# Antibody Fv design against an Actinoplanes helix-turn-helix protein

The target is a helix-turn-helix domain-containing protein from Actinoplanes.

Target sequence: MRGGLDTISAHEMGALMPRSRDELLAALAADEWLRAGDVATVLDVSRSTASRLFDSGELAYRYRPGGKQRTADPADVRRLLEASERTHRGEAPQD

Starting Fv, numbered sequentially along each chain: VH: EVQLQQSGPELVQPGASVKISCKTSGYTDTDSSIHWVKQSHGKSLEWIGGIDTGDGKVSYKQSFKDKATLTVDKSSSTAYMELNSLTSEDSAVYYCATPSRAYWGQGTLVTVSA VL: DILLTQSPAILSVSPGERVSFSCRASQSVKFFLHWFQQRINGSPRLLIEYTTLLHSGIPSRFSGSGSGTDFTLTINSVESEDIADYYCQQSLESLRTFGSGTKLEIK

Predicted starting complex, target first:
């Protein structure tokens, strides 16, 4: 029947259940401009680090339509993602 | 092609102020930041601060908070750094640079004479 | 503040030799480490960004490696035009810091 989930808007659902890294990687491949929390998930960095990337200008950004949230240029996010993946490949296994 | 053109050299007396300009060209309409860097003769590079050209938010290295003031005029695509109360320790080349670190101004020599 | 320590202060090598520049951070900067070349009277020139990414237009003899606190810039076969000072920079924190630099001399 009707549950609490049925009355939750798509926006509220997104806030309650953040997208997975795999979902975000697919969104990035489709040229979606990601918000700071999503960038943090993709790059495996803290939310504060992601915010600093916007503040510093290391991520070019635009505001969401009708909103105050900054969203990152997908080309910049992909470039940082490549760098992150190369660094992880270069790290030695624990044993 | 992105270019950063800085104002010319300054020869000033102690206690004076100077305002260095950094005009950007070749950028798209994407908001970005401009960073400022000091290099004293024969020494390493020292980050001063940065300014977001979209909202004007600034960040400073603590030692420069009372020395430098960063501003931007978005309509002219020009960032500015004002250095106040100059002493001989402020004599240096000052650079502006893009957030990508790929584009640097040519540098502005500031000489504070005794 | 994140301190970047470069060693040695001066490298003196012959043309064609392989040379490596060391940069060590006082705390982890993850992959947010960049390398610059500065020739006499020149502006800094970006070589490597984010530890390993070769900047457009930079010769392939330049490469970067490392992670966390320990980073290396390598020139596989040094050429005379590589005479310059070399700096590392971190951008993990809002307070950017540069290393003290390494001067490359050609014998």
């Amino acid at each position: 029947m009707r549950g609490g989930l049925d009355t939750i808007s798509a926006h509220e659902m997104g806030a309650l259940m953040p997208r997975s890294r795999d979902e975000l990687l697919a969104a990035l491949a489709a040229d979606e401009w990601l918000r700071a929390g999503d960038v943090a998930t993709v790059l495996d960095v803290s939310r504060s680090t992601a915010s600093r990337l916007f503040d510093s200008g290391e991520l070019a950004y635009r505001y969401r339509p009708g909103g105050k949230q900054r969203t990152a240029d997908p080309a910049d996010v992909r470039r940082l993602l490549e760098a992150s993946e190369r660094t992880h490949r270069g790290e030695a296994p624990q044993d | 092609e992105v270019q950063l053109q800085q104002s010319g050299p300054e020869l000033v007396q102690p206690g004076a102020s100077v305002k260095i300009s950094c005009k950007t060209s070749g950028y798209t309409d994407t908001d970005s930041s401009i960073h400022w860097v000091k290099q004293s003769h024969g020494k390493s590079l020292e980050w001063i601060g940065g300014i977001d050209t979209g909202d004007g938010k600034v960040s400073y290295k603590q030692s420069f908070k009372d020395k430098a003031t960063l501003t931007v005029d978005k309509s002219s695509s020009t960032a500015y750094m004002e250095l106040n109360s100059l002493t001989s320790e402020d004599s240096a080349v000052y650079y502006c640079a893009t957030p990508s670190r790929a584009y640097w101004g040519q540098g502005t020599l500031v000489t504070v004479s005794a | 503040d994140i301190l970047l320590t470069q060693s040695p202060a001066i490298l003196s090598v012959s043309p064609g030799e392989r040379v490596s520049f060391s940069c060590r951070a006082s705390q982890s900067v993850k992959f947010f480490l960049h390398w610059f070349q500065q020739r006499i009277n020149g502006s800094p020139r970006l070589l490597i960004e984010y530890t390993t990414l070769l900047h457009s237009g930079i010769p392939s003899r330049f490469s970067g490696s490392g992670s966390g606190t320990d980073f290396t810039l390598t020139i596989n076969s040094v050429e005379s035009e590589d005479i310059a000072d070399y700096y590392c920079q971190q951008s993990l924190e809002s307070l950017r810091t540069f290393g003290s630099g390494t001067k490359l001399e050609i014998k």

All structures and binding outcomes here are predictions drawn from modeled interfaces, not measurements.

## VL CDR-L2 and the target's Arg79–Thr87 helix

With VL T52V, affinity for the target will probably increase. VL Thr52, in CDR-L2, only grazes the target's Arg86, whereas valine rests against both Ala83 and Arg86. Valine has threonine's branched shape with a methyl in place of the hydroxyl, which likely suits alanine and the nonpolar stem of arginine. This variant becomes the template.

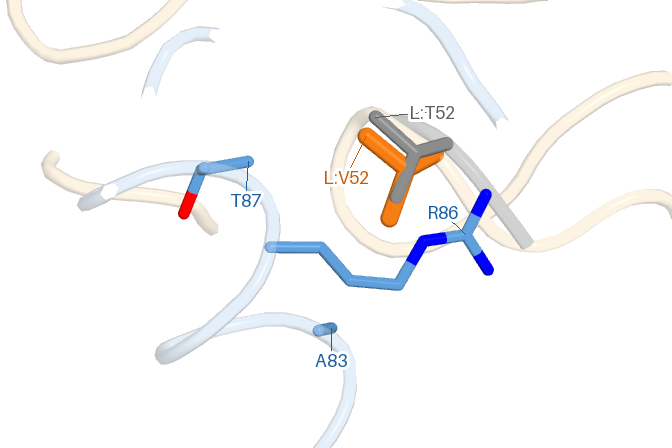
VL T52V beside target Ala83, Arg86 and Thr87, with the old side chain gray, the new one orange and target residues blue. The close-ups each come from a single predicted structure, whose polar contacts are dashed; the text counts only contacts that most of the models share.

Judged against the template, the VL L53R variant's predicted hold is far looser. VL Leu53 lies along the target's Arg79, Glu82 and Ala83, and the arginine variant yields no reliable pose. Its contacts are therefore unknown, but a long, charged side chain near target Arg79 may be a poor replacement for compact nonpolar packing.

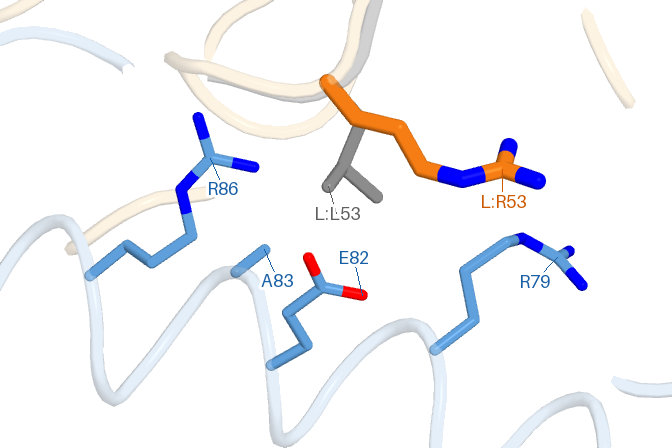
VL L53R, overlaid on the template's pose, with target Arg79, Glu82, Ala83 and Arg86.

## VH CDR-H2 and VL CDR-L3

The predicted effect of VH D55E on binding is neutral. VH Asp55, in CDR-H2, has no consistent partner, while the longer glutamate reaches the target's Tyr63 and forms a hydrogen bond. An exposed hydrogen bond often just replaces one to water, which may be why it brings no benefit. The template keeps aspartate.

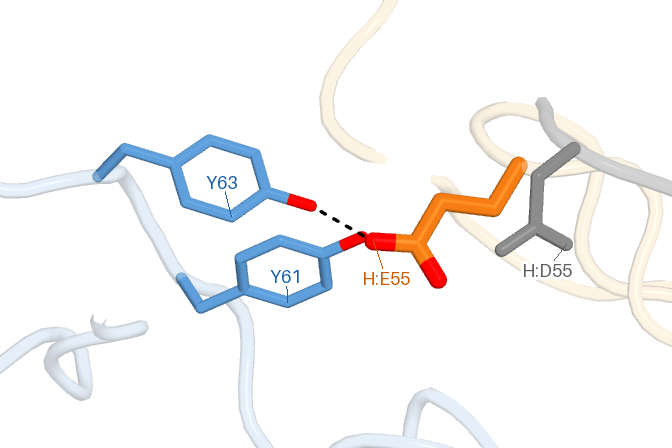
VH D55E with target Tyr61 and Tyr63.

For VL L92D, no effect on affinity is expected. This CDR-L3 position hydrogen-bonds to the target's Arg52 through its backbone, whether it carries leucine or aspartate. The new negative charge makes no salt bridge with that arginine, so the side chain seems to matter little. Leucine stays.

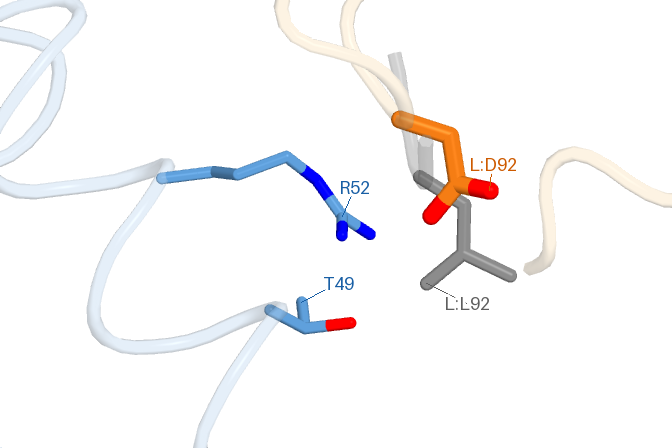
VL L92D with target Thr49 and Arg52.

## VL CDR-L1 and CDR-L2

With VL F31K, the modeled complex seems much more loosely bound. VL Phe31, in CDR-L1, covers the target's Leu80, Ala83, Ser84 and Thr87, and the lysine variant cannot be placed with confidence. That helix face is uncharged, so a flexible, charged side chain probably cannot stand in for a broad aromatic ring.

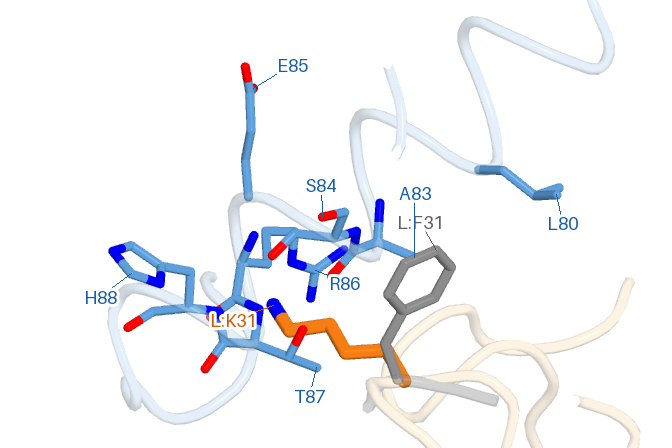
VL F31K, overlaid on the template's pose, with target Leu80 and the stretch from Ala83 to His88.

In the event of VL T51L, affinity will probably fall sharply. VL Thr51, in CDR-L2, just brushes the target's Thr87, and leucine presses against it more fully. Elsewhere, though, VH Lys57 loses its salt bridge to target Asp55, VL Lys30 its hydrogen bond to the target Asp44 backbone, and VL Ser67 its contact with Thr87. Leucine's bulk may unsettle the loop, but the contacts do not clearly explain so large a drop.

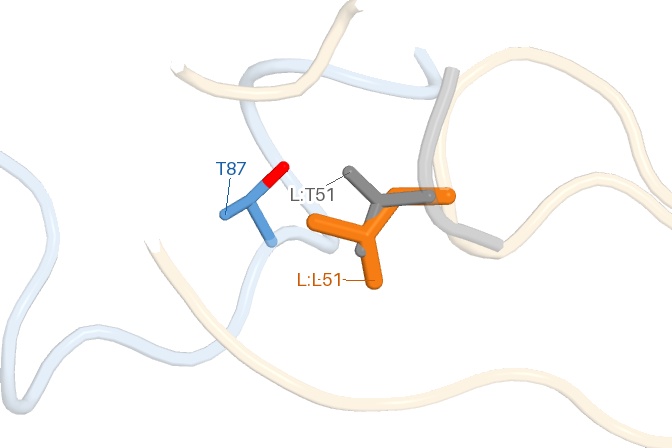
VL T51L with target Thr87.

Compared with the template, the VL F32T variant is predicted to grip far more weakly. VL Phe32, in CDR-L1, sits against the target's Val45 and Leu53, and with threonine no trustworthy pose emerges. A small, partly polar side chain would presumably leave this hydrophobic patch uncovered.

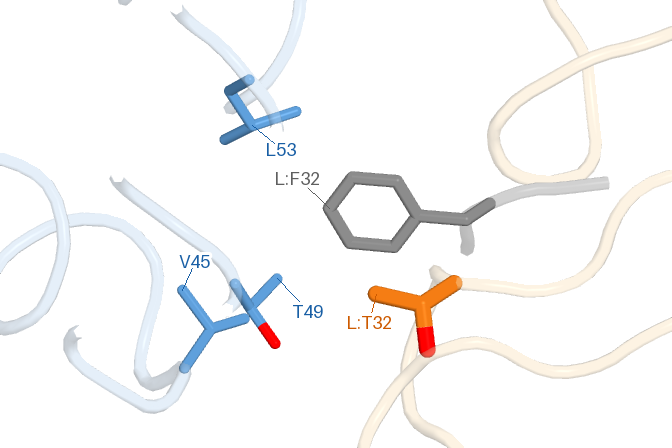
VL F32T with target Val45, Thr49 and Leu53.

The computed effect of VL V52Q is a large reduction in binding. Glutamine still leans on the target's Arg86 but gives up valine's contact with Ala83. Neither threonine nor glutamine engages that alanine, and both fare worse than valine, suggesting that this spot rewards a short, nonpolar side chain. The template retains valine.

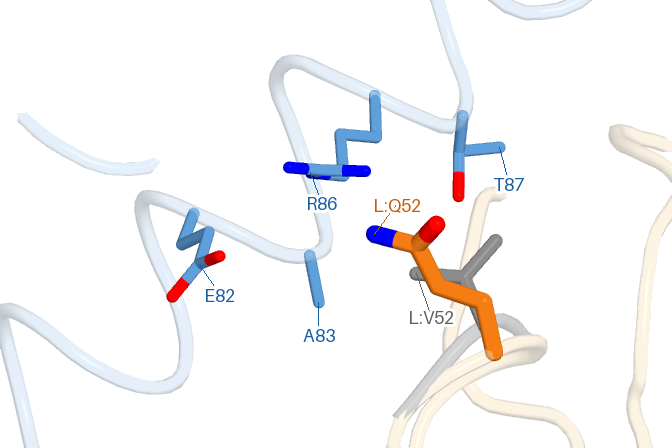
VL V52Q with target Glu82, Ala83, Arg86 and Thr87.

## The CDR3 loops and VH CDR-H1

Expected effect of VH R101N on affinity: none. VH Arg101, in CDR-H3, lies against the target's Glu58 and forms a salt bridge with it, while asparagine merely skims target Arg79. Meanwhile VH Asp29 gains a salt bridge to target Arg62, and VH Thr30 and Asp31 gain contacts with target Trp33 and Tyr61, respectively. These gains may offset the loss, or the original bridge may be worth little. Arginine remains in the template.

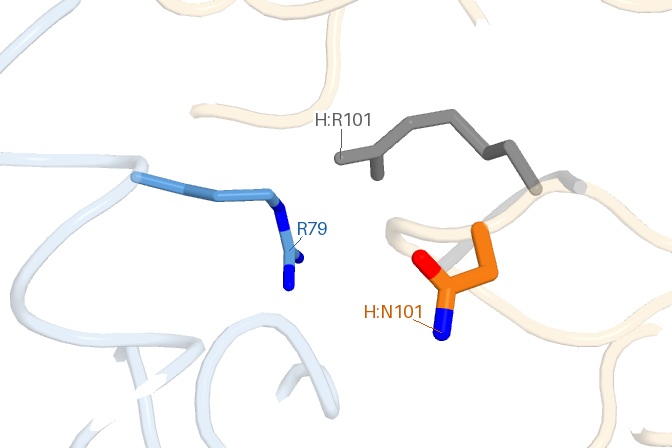
VH R101N with target Arg79, the template overlaid on the variant's pose.

With VL L92M, the modeled complex seems just as tightly bound. Methionine preserves the backbone hydrogen bond to the target's Arg52, as aspartate does. Elsewhere, VL Phe32 gains contact with target Thr49 and VH Lys57 loses its salt bridge. Such different side chains performing alike supports the idea that the backbone does the work here, and the template is unchanged.

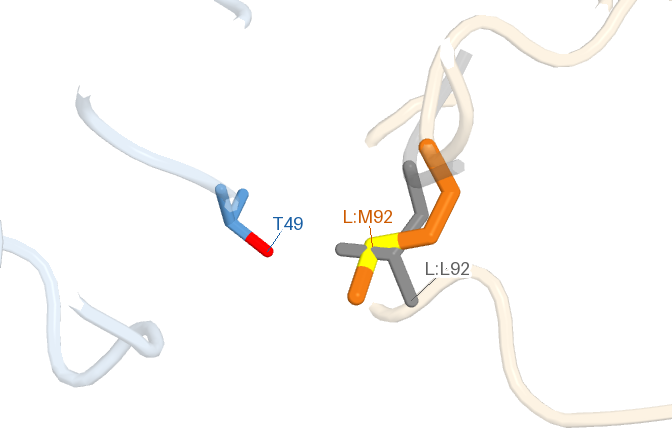
VL L92M with target Thr49.

Given VH S33T, affinity will probably stay put. Serine and threonine both offer a hydroxyl, and at this CDR-H1 position both hydrogen-bond to the backbone of the target's Asp55. The pose does shift: VH Thr30 and Asp31 engage target Trp33 and Tyr61, while VH Lys57 and Arg101 lose their salt bridges. The exchange appears roughly even, and serine is kept.

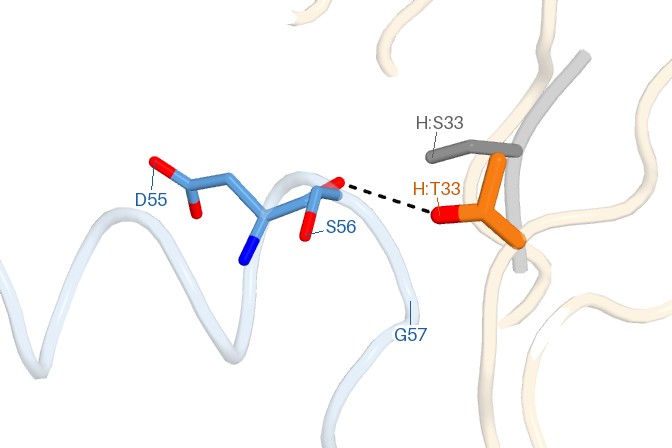
VH S33T with target Asp55, Ser56 and Gly57.

## VL contacts with the target's helices

Judged against the template, the VL F31N variant's predicted hold is looser. Asparagine still meets the target's Thr87 but loses the ring's contacts with Leu80, Ala83 and Ser84. The penalty is milder than with lysine, perhaps because asparagine is uncharged. Both results point to a need for broad nonpolar coverage.

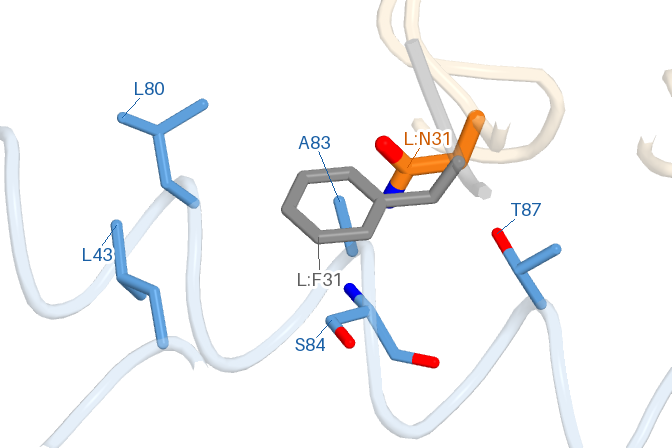
VL F31N with target Leu43, Leu80, Ala83, Ser84 and Thr87.

The modeled effect of VL S94A on binding is neutral. VL Ser94, in CDR-L3, rests against the target's Arg52, and alanine does the same, so the hydroxyl appears dispensable. A new hydrogen bond from VL Ser67 to target Glu91 brings no evident advantage, and the substitution is not carried forward.

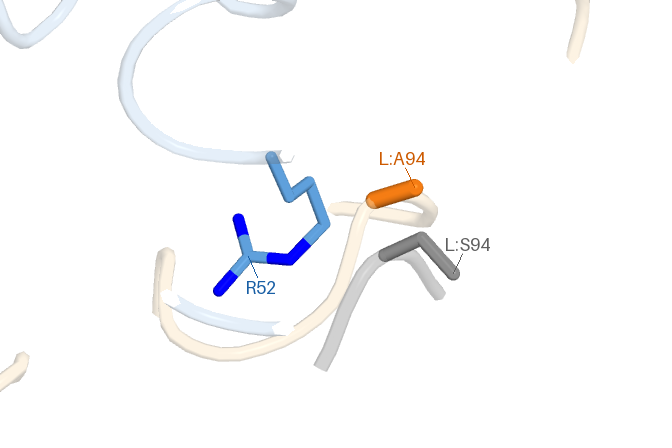
VL S94A with target Arg52.

For VL L53A, the expected effect on affinity is strongly detrimental. Alanine loses leucine's packing against the target's Arg79, Glu82 and Ala83, leaving only a faint touch on Arg86. New CDR-H1 contacts with target Trp33 and Tyr61 do not make up for it. Taken with the arginine variant, this suggests that the position needs both bulk and nonpolar character.

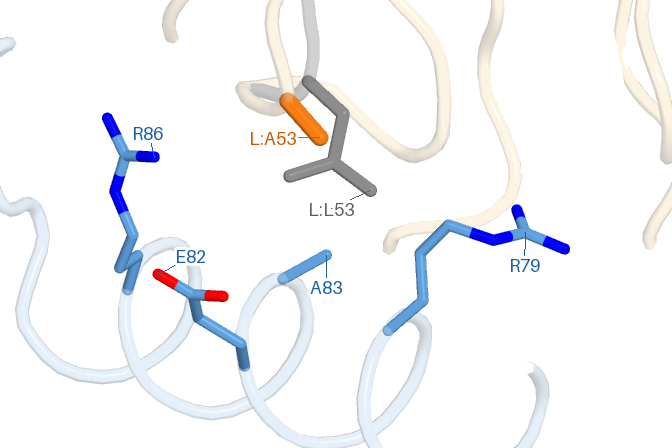
VL L53A with target Arg79, Glu82, Ala83 and Arg86.

## VH CDR-H2 and CDR-H3

With VH K57R, the complex is predicted to be about as tightly bound. Lysine and arginine at this CDR-H2 position both form a salt bridge with the target's Asp55. Arginine also comes near the like charge of target Arg70, which could cancel any benefit of its larger head group. Lysine stays.

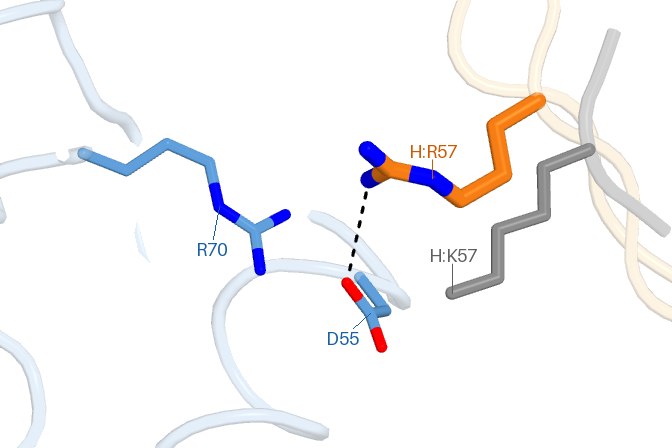
VH K57R with target Asp55 and Arg70.

In the event of VH R101K, affinity will probably hold steady. Lysine keeps the positive charge yet loses the salt bridge to the target's Glu58, only brushing Ala60 and Asp76. As with asparagine, CDR-H1 picks up contacts with target Trp33 and Tyr61. This bridge therefore looks replaceable, although the template keeps it.

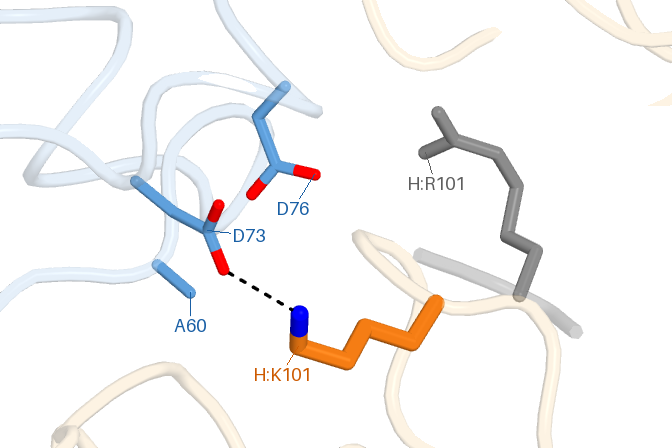
VH R101K with target Ala60, Asp73 and Asp76, the template overlaid on the variant's pose.

Relative to the template, the VH G54R variant's predicted hold is firmer. VH Gly54, in CDR-H2, has no side chain and no stable contact. Arginine stretches to the target's Tyr61, on a strand, lying against it and hydrogen-bonding to both its backbone and its side chain. VH Ser32 also comes to rest on that tyrosine. Arginine's long stem and hydrogen-bonding tip plausibly outweigh the contacts lost by VH Lys57, VL Lys30 and VL Ser67. This variant becomes the template.

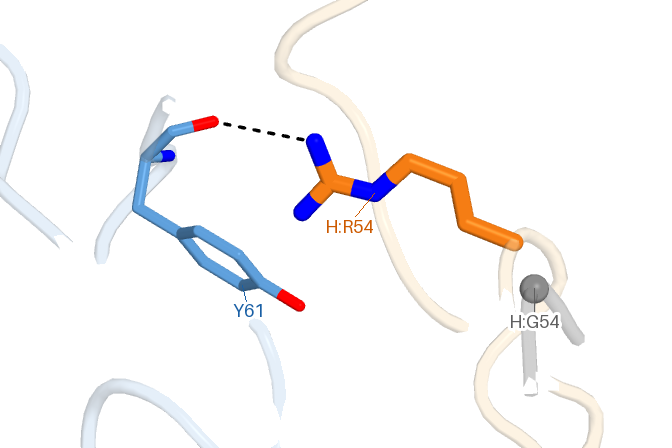
VH G54R with target Tyr61.

## The complete interface

The best design overall is VL T52V + VH G54R. It is predicted to bind far better than the starting Fv, and its interface is modeled with confidence.

Final sequence: VH: EVQLQQSGPELVQPGASVKISCKTSGYTDTDSSIHWVKQSHGKSLEWIGGIDTRDGKVSYKQSFKDKATLTVDKSSSTAYMELNSLTSEDSAVYYCATPSRAYWGQGTLVTVSA VL: DILLTQSPAILSVSPGERVSFSCRASQSVKFFLHWFQQRINGSPRLLIEYTVLLHSGIPSRFSGSGSGTDFTLTINSVESEDIADYYCQQSLESLRTFGSGTKLEIK

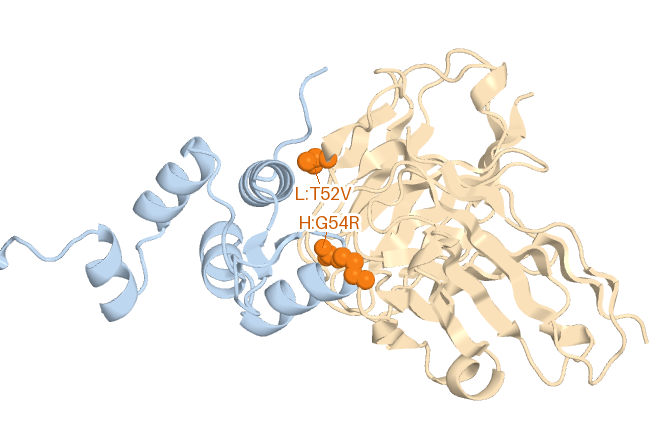
The whole final complex, with the target pale blue, the binder pale orange and the side chains that differ from the start as orange spheres.

## What this target wants from a binder

Above all, the predictions favor well-fitted nonpolar packing from VL. The target's Arg79–Thr87 helix is best served by an aromatic ring at VL 31, a short hydrophobic side chain such as valine at VL 52, and leucine at VL 53. The target's Val45 and Leu53 call for another large hydrophobic group, supplied by VL Phe32. Avoid charged, polar or undersized replacements at these positions, and avoid extra bulk such as leucine at VL 51.

On the VH side, the predictions favor a long side chain at position 54 that can both lie against and hydrogen-bond to target Tyr61. VH Thr30, Ser32 and Asp52 also surround that tyrosine in the final model.

Between these regions, VH Ser33 and His35 hydrogen-bond to the target's Ser56 backbone, and VL Tyr50, Ser91 and Arg96 join VH Arg101 around target Glu58. VL Glu49 pairs with target Arg79. Most of these polar positions are untested, so keeping them is the cautious choice.

The substitutions tried at VH 33, 55, 57 and 101 and at VL 92 and 94 leave predicted binding about the same. An added hydrogen bond or salt bridge is not enough on its own: both predicted gains come from new side-chain packing where the binder had little or no contact.